Researcher: The target is a response regulatory domain-containing protein from an Anaerolineales bacterium.

Target sequence: MKTPQALIVEDVSDLSIIFSKAVTAAGYEATCLADGQIAQTYLANHIPDLLVLDIHLPGLRGDMLLKQVQEDTRFSKTKIIIVTADTRRGDELREDADLVLQKPVSYLQLRDLSSRLTAVMDHLHTKPFHSECN

Starting nanobody, numbered sequentially: QVQLVETGGGLVQAGGSLRLSCAASGNDFSILPMGWFRQAPGKQRELVAAINILGITYYADSVKGRFTISRDNTKGSVYLQMNSLKPEDTAVYYCAATLIDSGGLRRKYWGRGTQVTVSS

Backbone model:
């Protein structure tokens, strides 16, 4: 059984460390990138099981990266968590991602939510939604 | 092709209740967030309520305690129970969802909207 892969795109190093530890505790192997352009290049060659994405990034904006992921069939099974301090932008994106988290995001919150998403990943083929785990 | 169809709008007196329904059709969608937006004349469309794949709900401050979003995952349906309606809730209400289509592409779908009118 392959260890699920998480990509964290967050330019604030303290947050990136917290997010990395949280998804690792949830069972993922974490890769952290601090720049939207670097993340775009990474995603050209890698398909994560979980993407944790800050919308406000230097270089390529996080919402542009989100759109590229959404428009690429390689990521159909990728779970997407958006993290943002921008309440209005977060509200606009609530249907575009699997979860939208308002900063500040705690270690426990991200660990627990990432773990719950693992259970949902077992239903990644296209079919009607069943009752939720947890 | 995926379609979202809203029902349940209408005219109601202030203090009354309405229940909106939105059905998503199709056999090839993944479980993704669904929600309700509204647009009053001369205003920007705003989020009213959303429910994600874990069942976690979000509400606009203006509707908290009065509106309840729910979903039936076996039918691909989302509902909005609107209680204690105010004239300020008058708007066209749109169902929205992001679904993964049969080709594996994520797409945001909007319903055509249903009018809710709350008389004073």

Modeller: All structures and binding effects here are computed, not measured.

Researcher: What do G103D and G104D do together? Both CDR3 glycines graze target Thr73, and Gly104 also brushes Ser76.

Modeller: The design is expected to be a weaker binder, with no reliable placement on the target. The loop may need glycine's flexibility or tolerate added negative charge poorly.

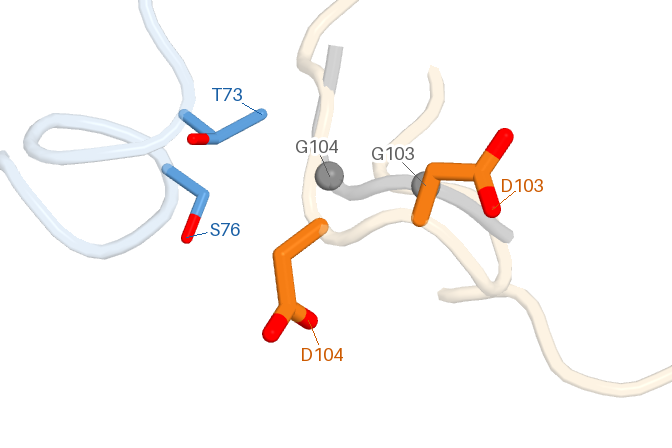
G103D and G104D near target Thr73 and Ser76, with old side chains gray, new ones orange and target residues blue. In every panel, a dashed line is a polar contact in that particular model; the text goes by what most predictions agree on, which may be fewer bonds.

Researcher: And Y58H in CDR2? The tyrosine lies against target Arg94 and hydrogen-bonds to it and to the Val100 backbone.

Modeller: This is expected to be a stronger binder and becomes the best design so far. Histidine still rests on Arg94 but trades both hydrogen bonds for one to target Asp91. The shorter ring may fit better beside that acidic residue.

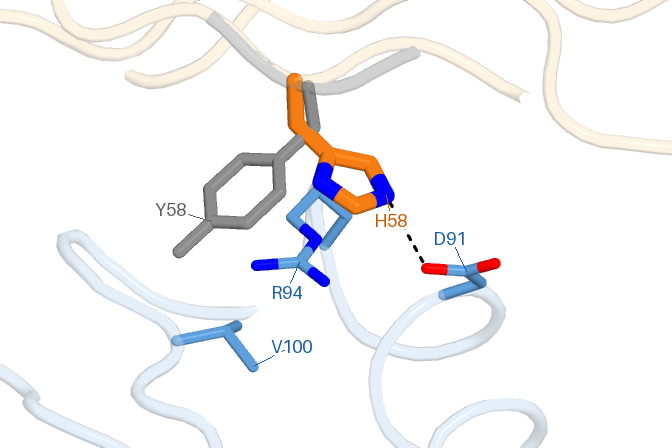
Y58H with target Asp91, Arg94 and Val100.

Researcher: What about D101L with L105I in CDR3? Asp101 has no lasting target contact, while Leu105 lies against target Glu71 and Thr73.

Modeller: Expect a weaker binder, so the pair is dropped. Ile105 keeps the same partners and Leu101 finds none, leaving the loss unexplained by contacts.

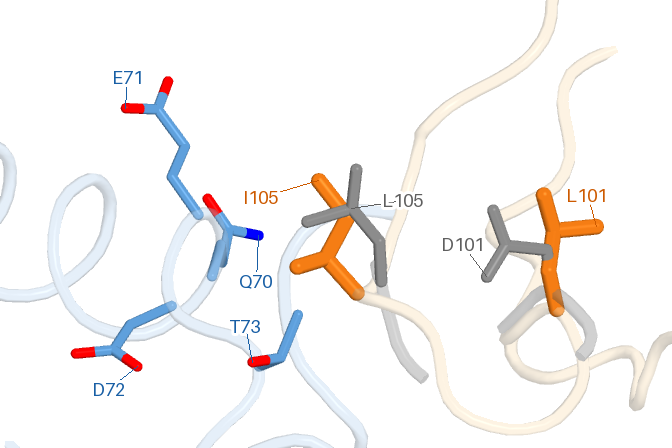
D101L and L105I, with target Gln70 to Thr73.

Researcher: How do P33R and I53Y fare? Pro33 in CDR1 touches target Glu95, and Ile53 in CDR2 touches target Val120.

Modeller: Predicted binding is about unchanged, and neither is kept. The nanobody shifts, with Arg33 forming a salt bridge to target Asp98 and hydrogen bonds to the Glu95 and Ala97 backbones. Tyr53 hydrogen-bonds to target Lys79. Losses may offset these gains, including binder Gly35's backbone bond to Glu95.

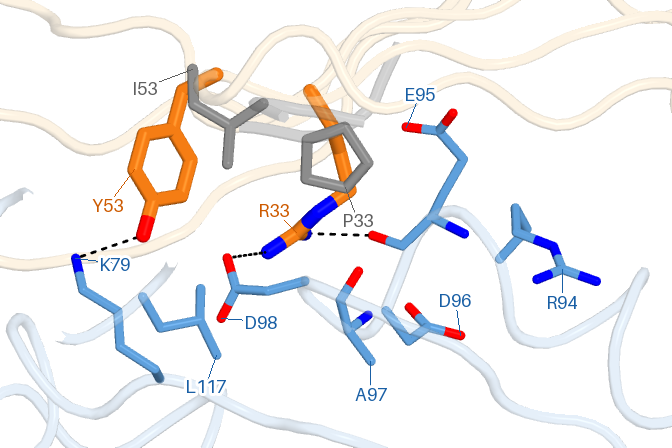
P33R and I53Y with target Lys79, Arg94 to Asp98, and Leu117.

Researcher: Take S102I with K108I in CDR3. Ser102 has no regular partner, while Lys108 rests on target Glu95 and forms a salt bridge with Asp96.

Modeller: A far weaker binder is expected, with no dependable pose. Removing a positive charge from this acidic patch is a plausible cause, though S102I could contribute.

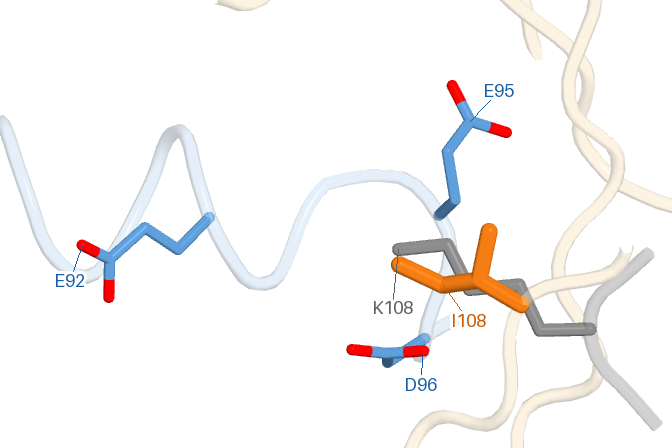
K108I overlaid near target Glu92, Glu95 and Asp96.

Researcher: Suppose L105I is paired with I31K in CDR1? Ile31 makes no consistent contact in the best design so far, and Leu105 touches target Glu71 and Thr73.

Modeller: That design is expected to be a stronger binder, and both replacements carry forward. Ile105 adds target Asp72, while Lys31 finds no stable partner. Binder Ile53 moves from target Val120 to Lys79, and binder Arg106 loses its salt bridge to target Asp98. Lysine might complement the acidic surface from a distance, but neither replacement can be credited alone.

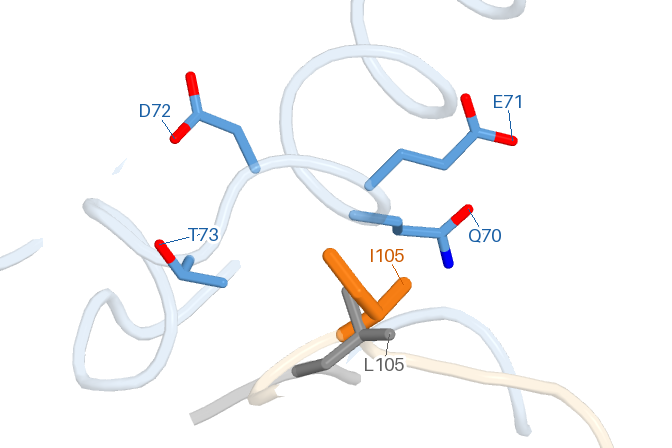
L105I with target Gln70 to Thr73.

Researcher: What happens with G104Q and K108N? Gly104 skims target Thr73 and Ser76. Lys108 forms salt bridges with target Glu95 and Asp96 and hydrogen-bonds to the Glu92 backbone.

Modeller: They are expected to make a weaker binder and are discarded. The nanobody docks differently, with Asn108 against target Ala44 and Gln104 grazing Gln68 and Glu71. Losing the salt bridges may release the earlier pose.

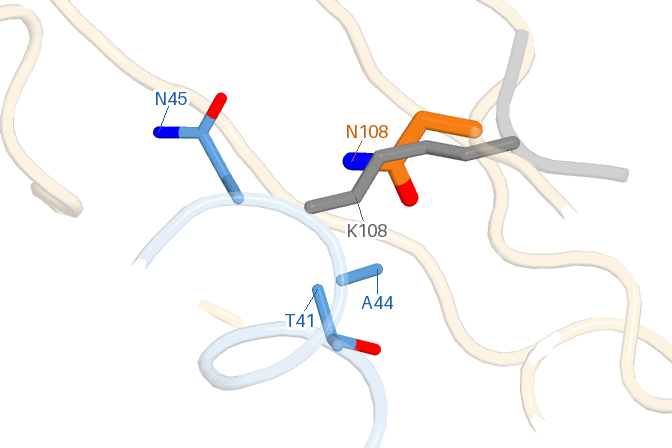
K108N in an overlay with target Thr41, Ala44 and Asn45.

Researcher: And A96N with R106N in CDR3? Ala96 sits against target Glu95. Arg106 lies along target Gln70 and Ser76, hydrogen-bonding to their backbones and those of Phe75 and Thr78.

Modeller: The expectation is a weaker binder, so neither stays. In a different pose, Asn106 meets target Gln68 and Asn96 brushes Thr41 and Ala44. Asparagine probably cannot match arginine's reach, and it may also crowd position 96.

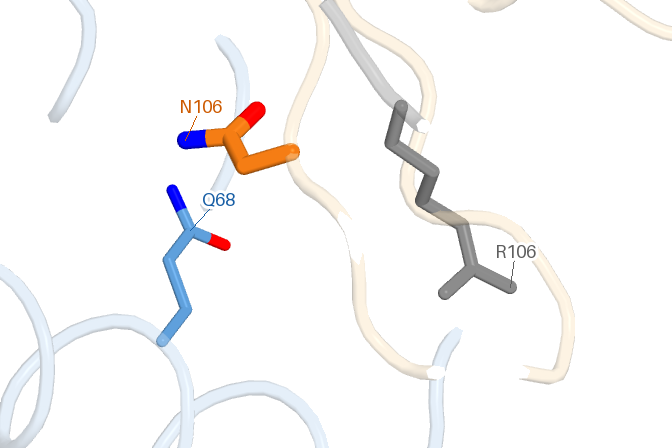
R106N in an overlay with target Gln68.

Researcher: What of L54D with R106E? Leu54 in CDR2 nestles against target Leu99, Arg116 and Leu117, and Arg106 has those backbone bonds.

Modeller: This design is expected to be a weaker binder and is set aside. The pose changes, leaving Asp54 without a steady partner and Glu106 against target Gln68. Aspartate likely suits the leucine patch poorly, and glutamate cannot donate arginine's side-chain hydrogen bonds. Either could be responsible.

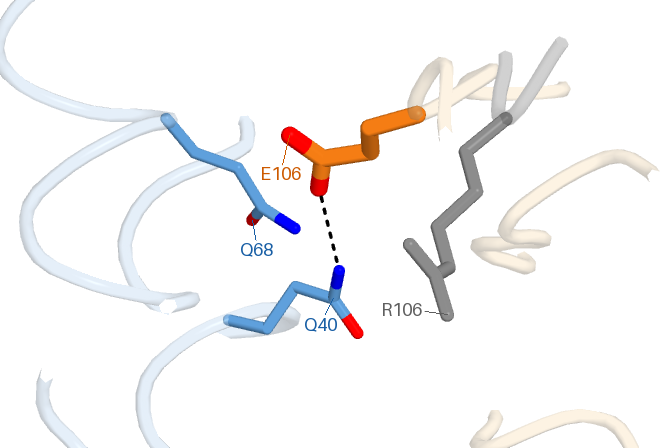
R106E in an overlay with target Gln40 and Gln68.

Researcher: What does I53Y do alone? Ile53 now contacts target Lys79, Asp98 and Leu117.

Modeller: It is expected to give a much weaker binder, so isoleucine stays. Tyrosine retains Asp98 and Leu117 but loses Lys79, and binder Ile105 leaves target Asp72. The ring may fit poorly in this pose, whereas the earlier design containing it had Arg33 and a shifted pose.

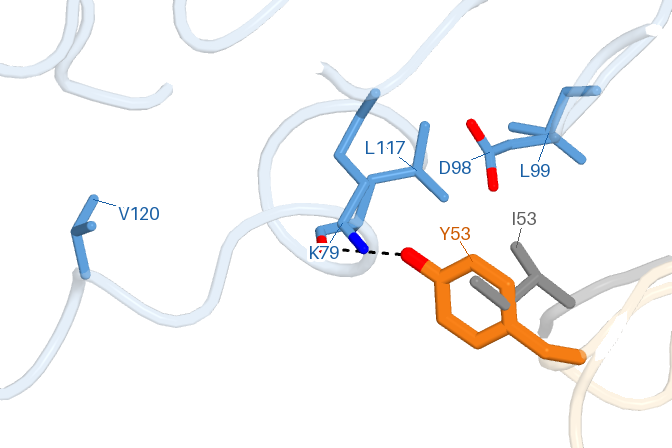
I53Y with target Lys79, Asp98, Leu99, Leu117 and Val120.

Researcher: And K108N alone, where lysine engages target Glu92, Glu95 and Asp96?

Modeller: Here a far weaker binder is expected, without a convincing pose, so lysine remains. This isolates position 108 and suggests that the acidic cluster needs a long, positive side chain.

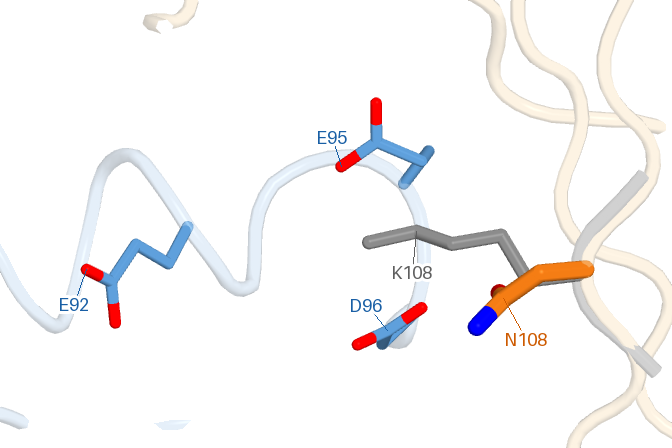
K108N overlaid near target Glu92, Glu95 and Asp96.

Researcher: How about T98G in CDR3? The threonine hydrogen-bonds to target Asp96 and the Glu95 backbone.

Modeller: It is expected to be a far stronger binder and is now the best design so far. Glycine gives up both bonds and only grazes Glu95, but binder Arg106 regains its salt bridge to target Asp98, while losing its bond to Phe75. Extra room or flexibility may let the loop settle more favorably.

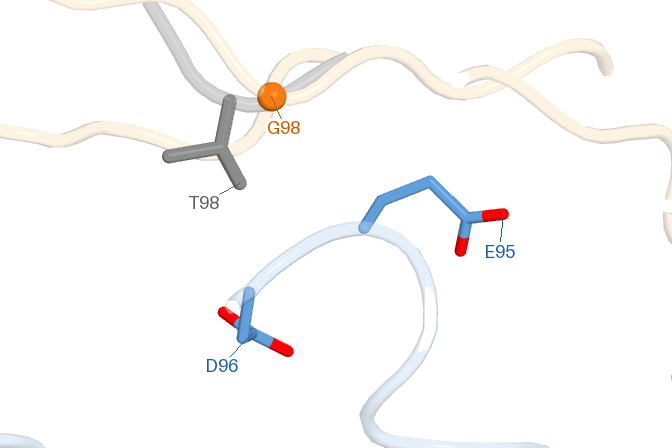
T98G with target Glu95 and Asp96.

Researcher: What follows from G104P? This glycine lightly touches target Asp72, Thr73 and Ser76.

Modeller: Proline is expected to produce a much weaker binder, with no trustworthy placement, and is dropped. Every design replacing Gly104 has fared worse, suggesting that the loop needs a backbone shape that glycine adopts most easily.

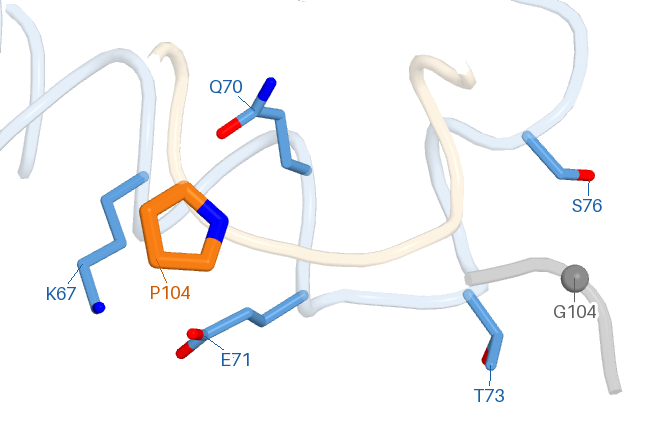
G104P overlaid near target Lys67, Gln70, Glu71, Thr73 and Ser76.

Researcher: And N52V in CDR2, where asparagine leans on target Leu99?

Modeller: The design is expected to be a far weaker binder, lacking a settled pose, so Asn52 stays. That contact alone does not explain it. Asparagine's polar group may support the loop's shape in a way branched valine cannot.

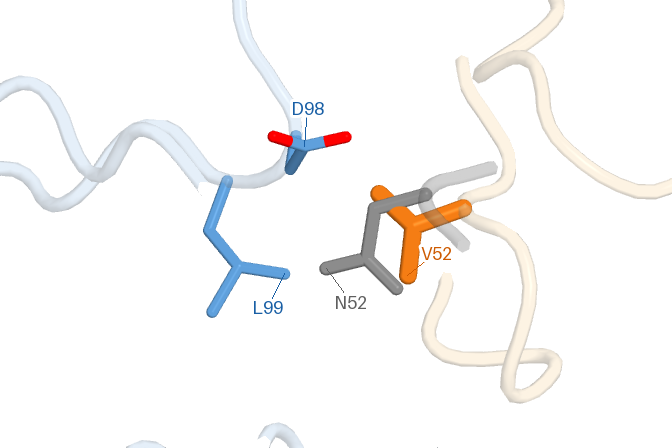
N52V overlaid near target Asp98 and Leu99.

Researcher: What about G55D in CDR2 with L99A in CDR3? Neither original residue touches the target consistently.

Modeller: Together they are expected to yield a stronger binder, and both are kept. Neither new residue makes a lasting contact, and binder Ile105 and Lys108 lose some packing on target Thr73 and Asp96, respectively. The contacts do not account for the gain.

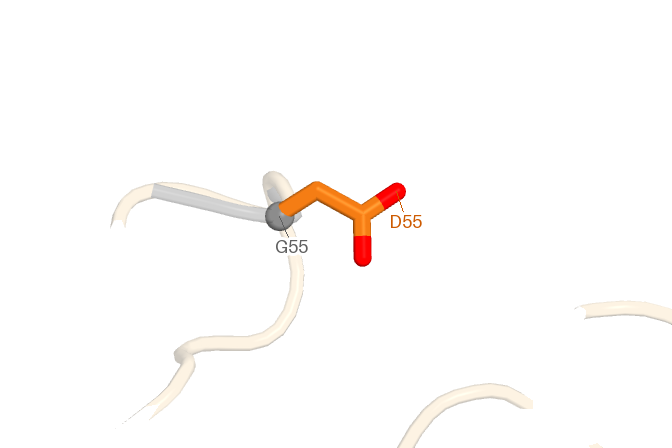
G55D, with no target residue close enough to be drawn.

Researcher: And G98D? Binder Gly98 just brushes target Glu95.

Modeller: A much weaker binder is expected, so glycine stays. The new aspartate presses against target Glu95 and Asp96 and sits near target Asp98, while binder Pro33 and Ile53 each lose a contact. Charge repulsion probably adds to the crowding that may already have hindered threonine.

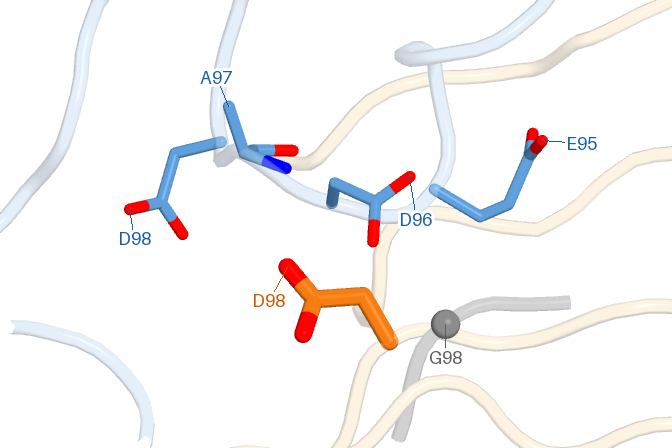
G98D with target Glu95, Asp96, Ala97 and Asp98.

Researcher: Which design is best overall?

Modeller: The one carrying I31K, G55D, Y58H, T98G, L99A and L105I. It is expected to be a far stronger binder than the start, with a confidently predicted interface.

Its sequence: QVQLVETGGGLVQAGGSLRLSCAASGNDFSKLPMGWFRQAPGKQRELVAAINILDITHYADSVKGRFTISRDNTKGSVYLQMNSLKPEDTAVYYCAAGAIDSGGIRRKYWGRGTQVTVSS

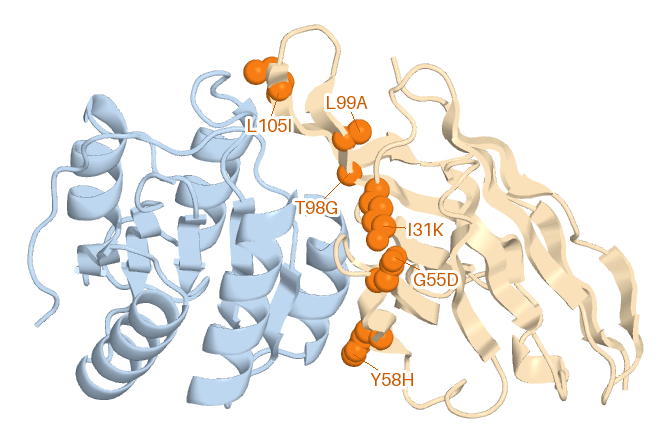
The whole final complex, with the target pale blue, the binder pale orange and side chains differing from the start as orange spheres.

Researcher: What does this target want from a binder?

Modeller: The predictions favor long, positive side chains facing its acidic stretch: binder Lys108 at target Asp96, and binder Arg106 at target Asp98 and the nearby backbone. They favor small residues beside target Glu95, especially glycine at binder position 98, and histidine at binder position 58 against target Asp91 and Arg94. Aliphatic Ile53 and Leu54 of the binder cover the patch around target Leu117.

In the binder, they favor keeping Asn52 and Gly104, and avoiding negative charge at 98, loss of the positive charge at 108, and tyrosine alone at 53. Additional hydrogen bonds do not guarantee stronger predicted binding, and removing a side chain can help.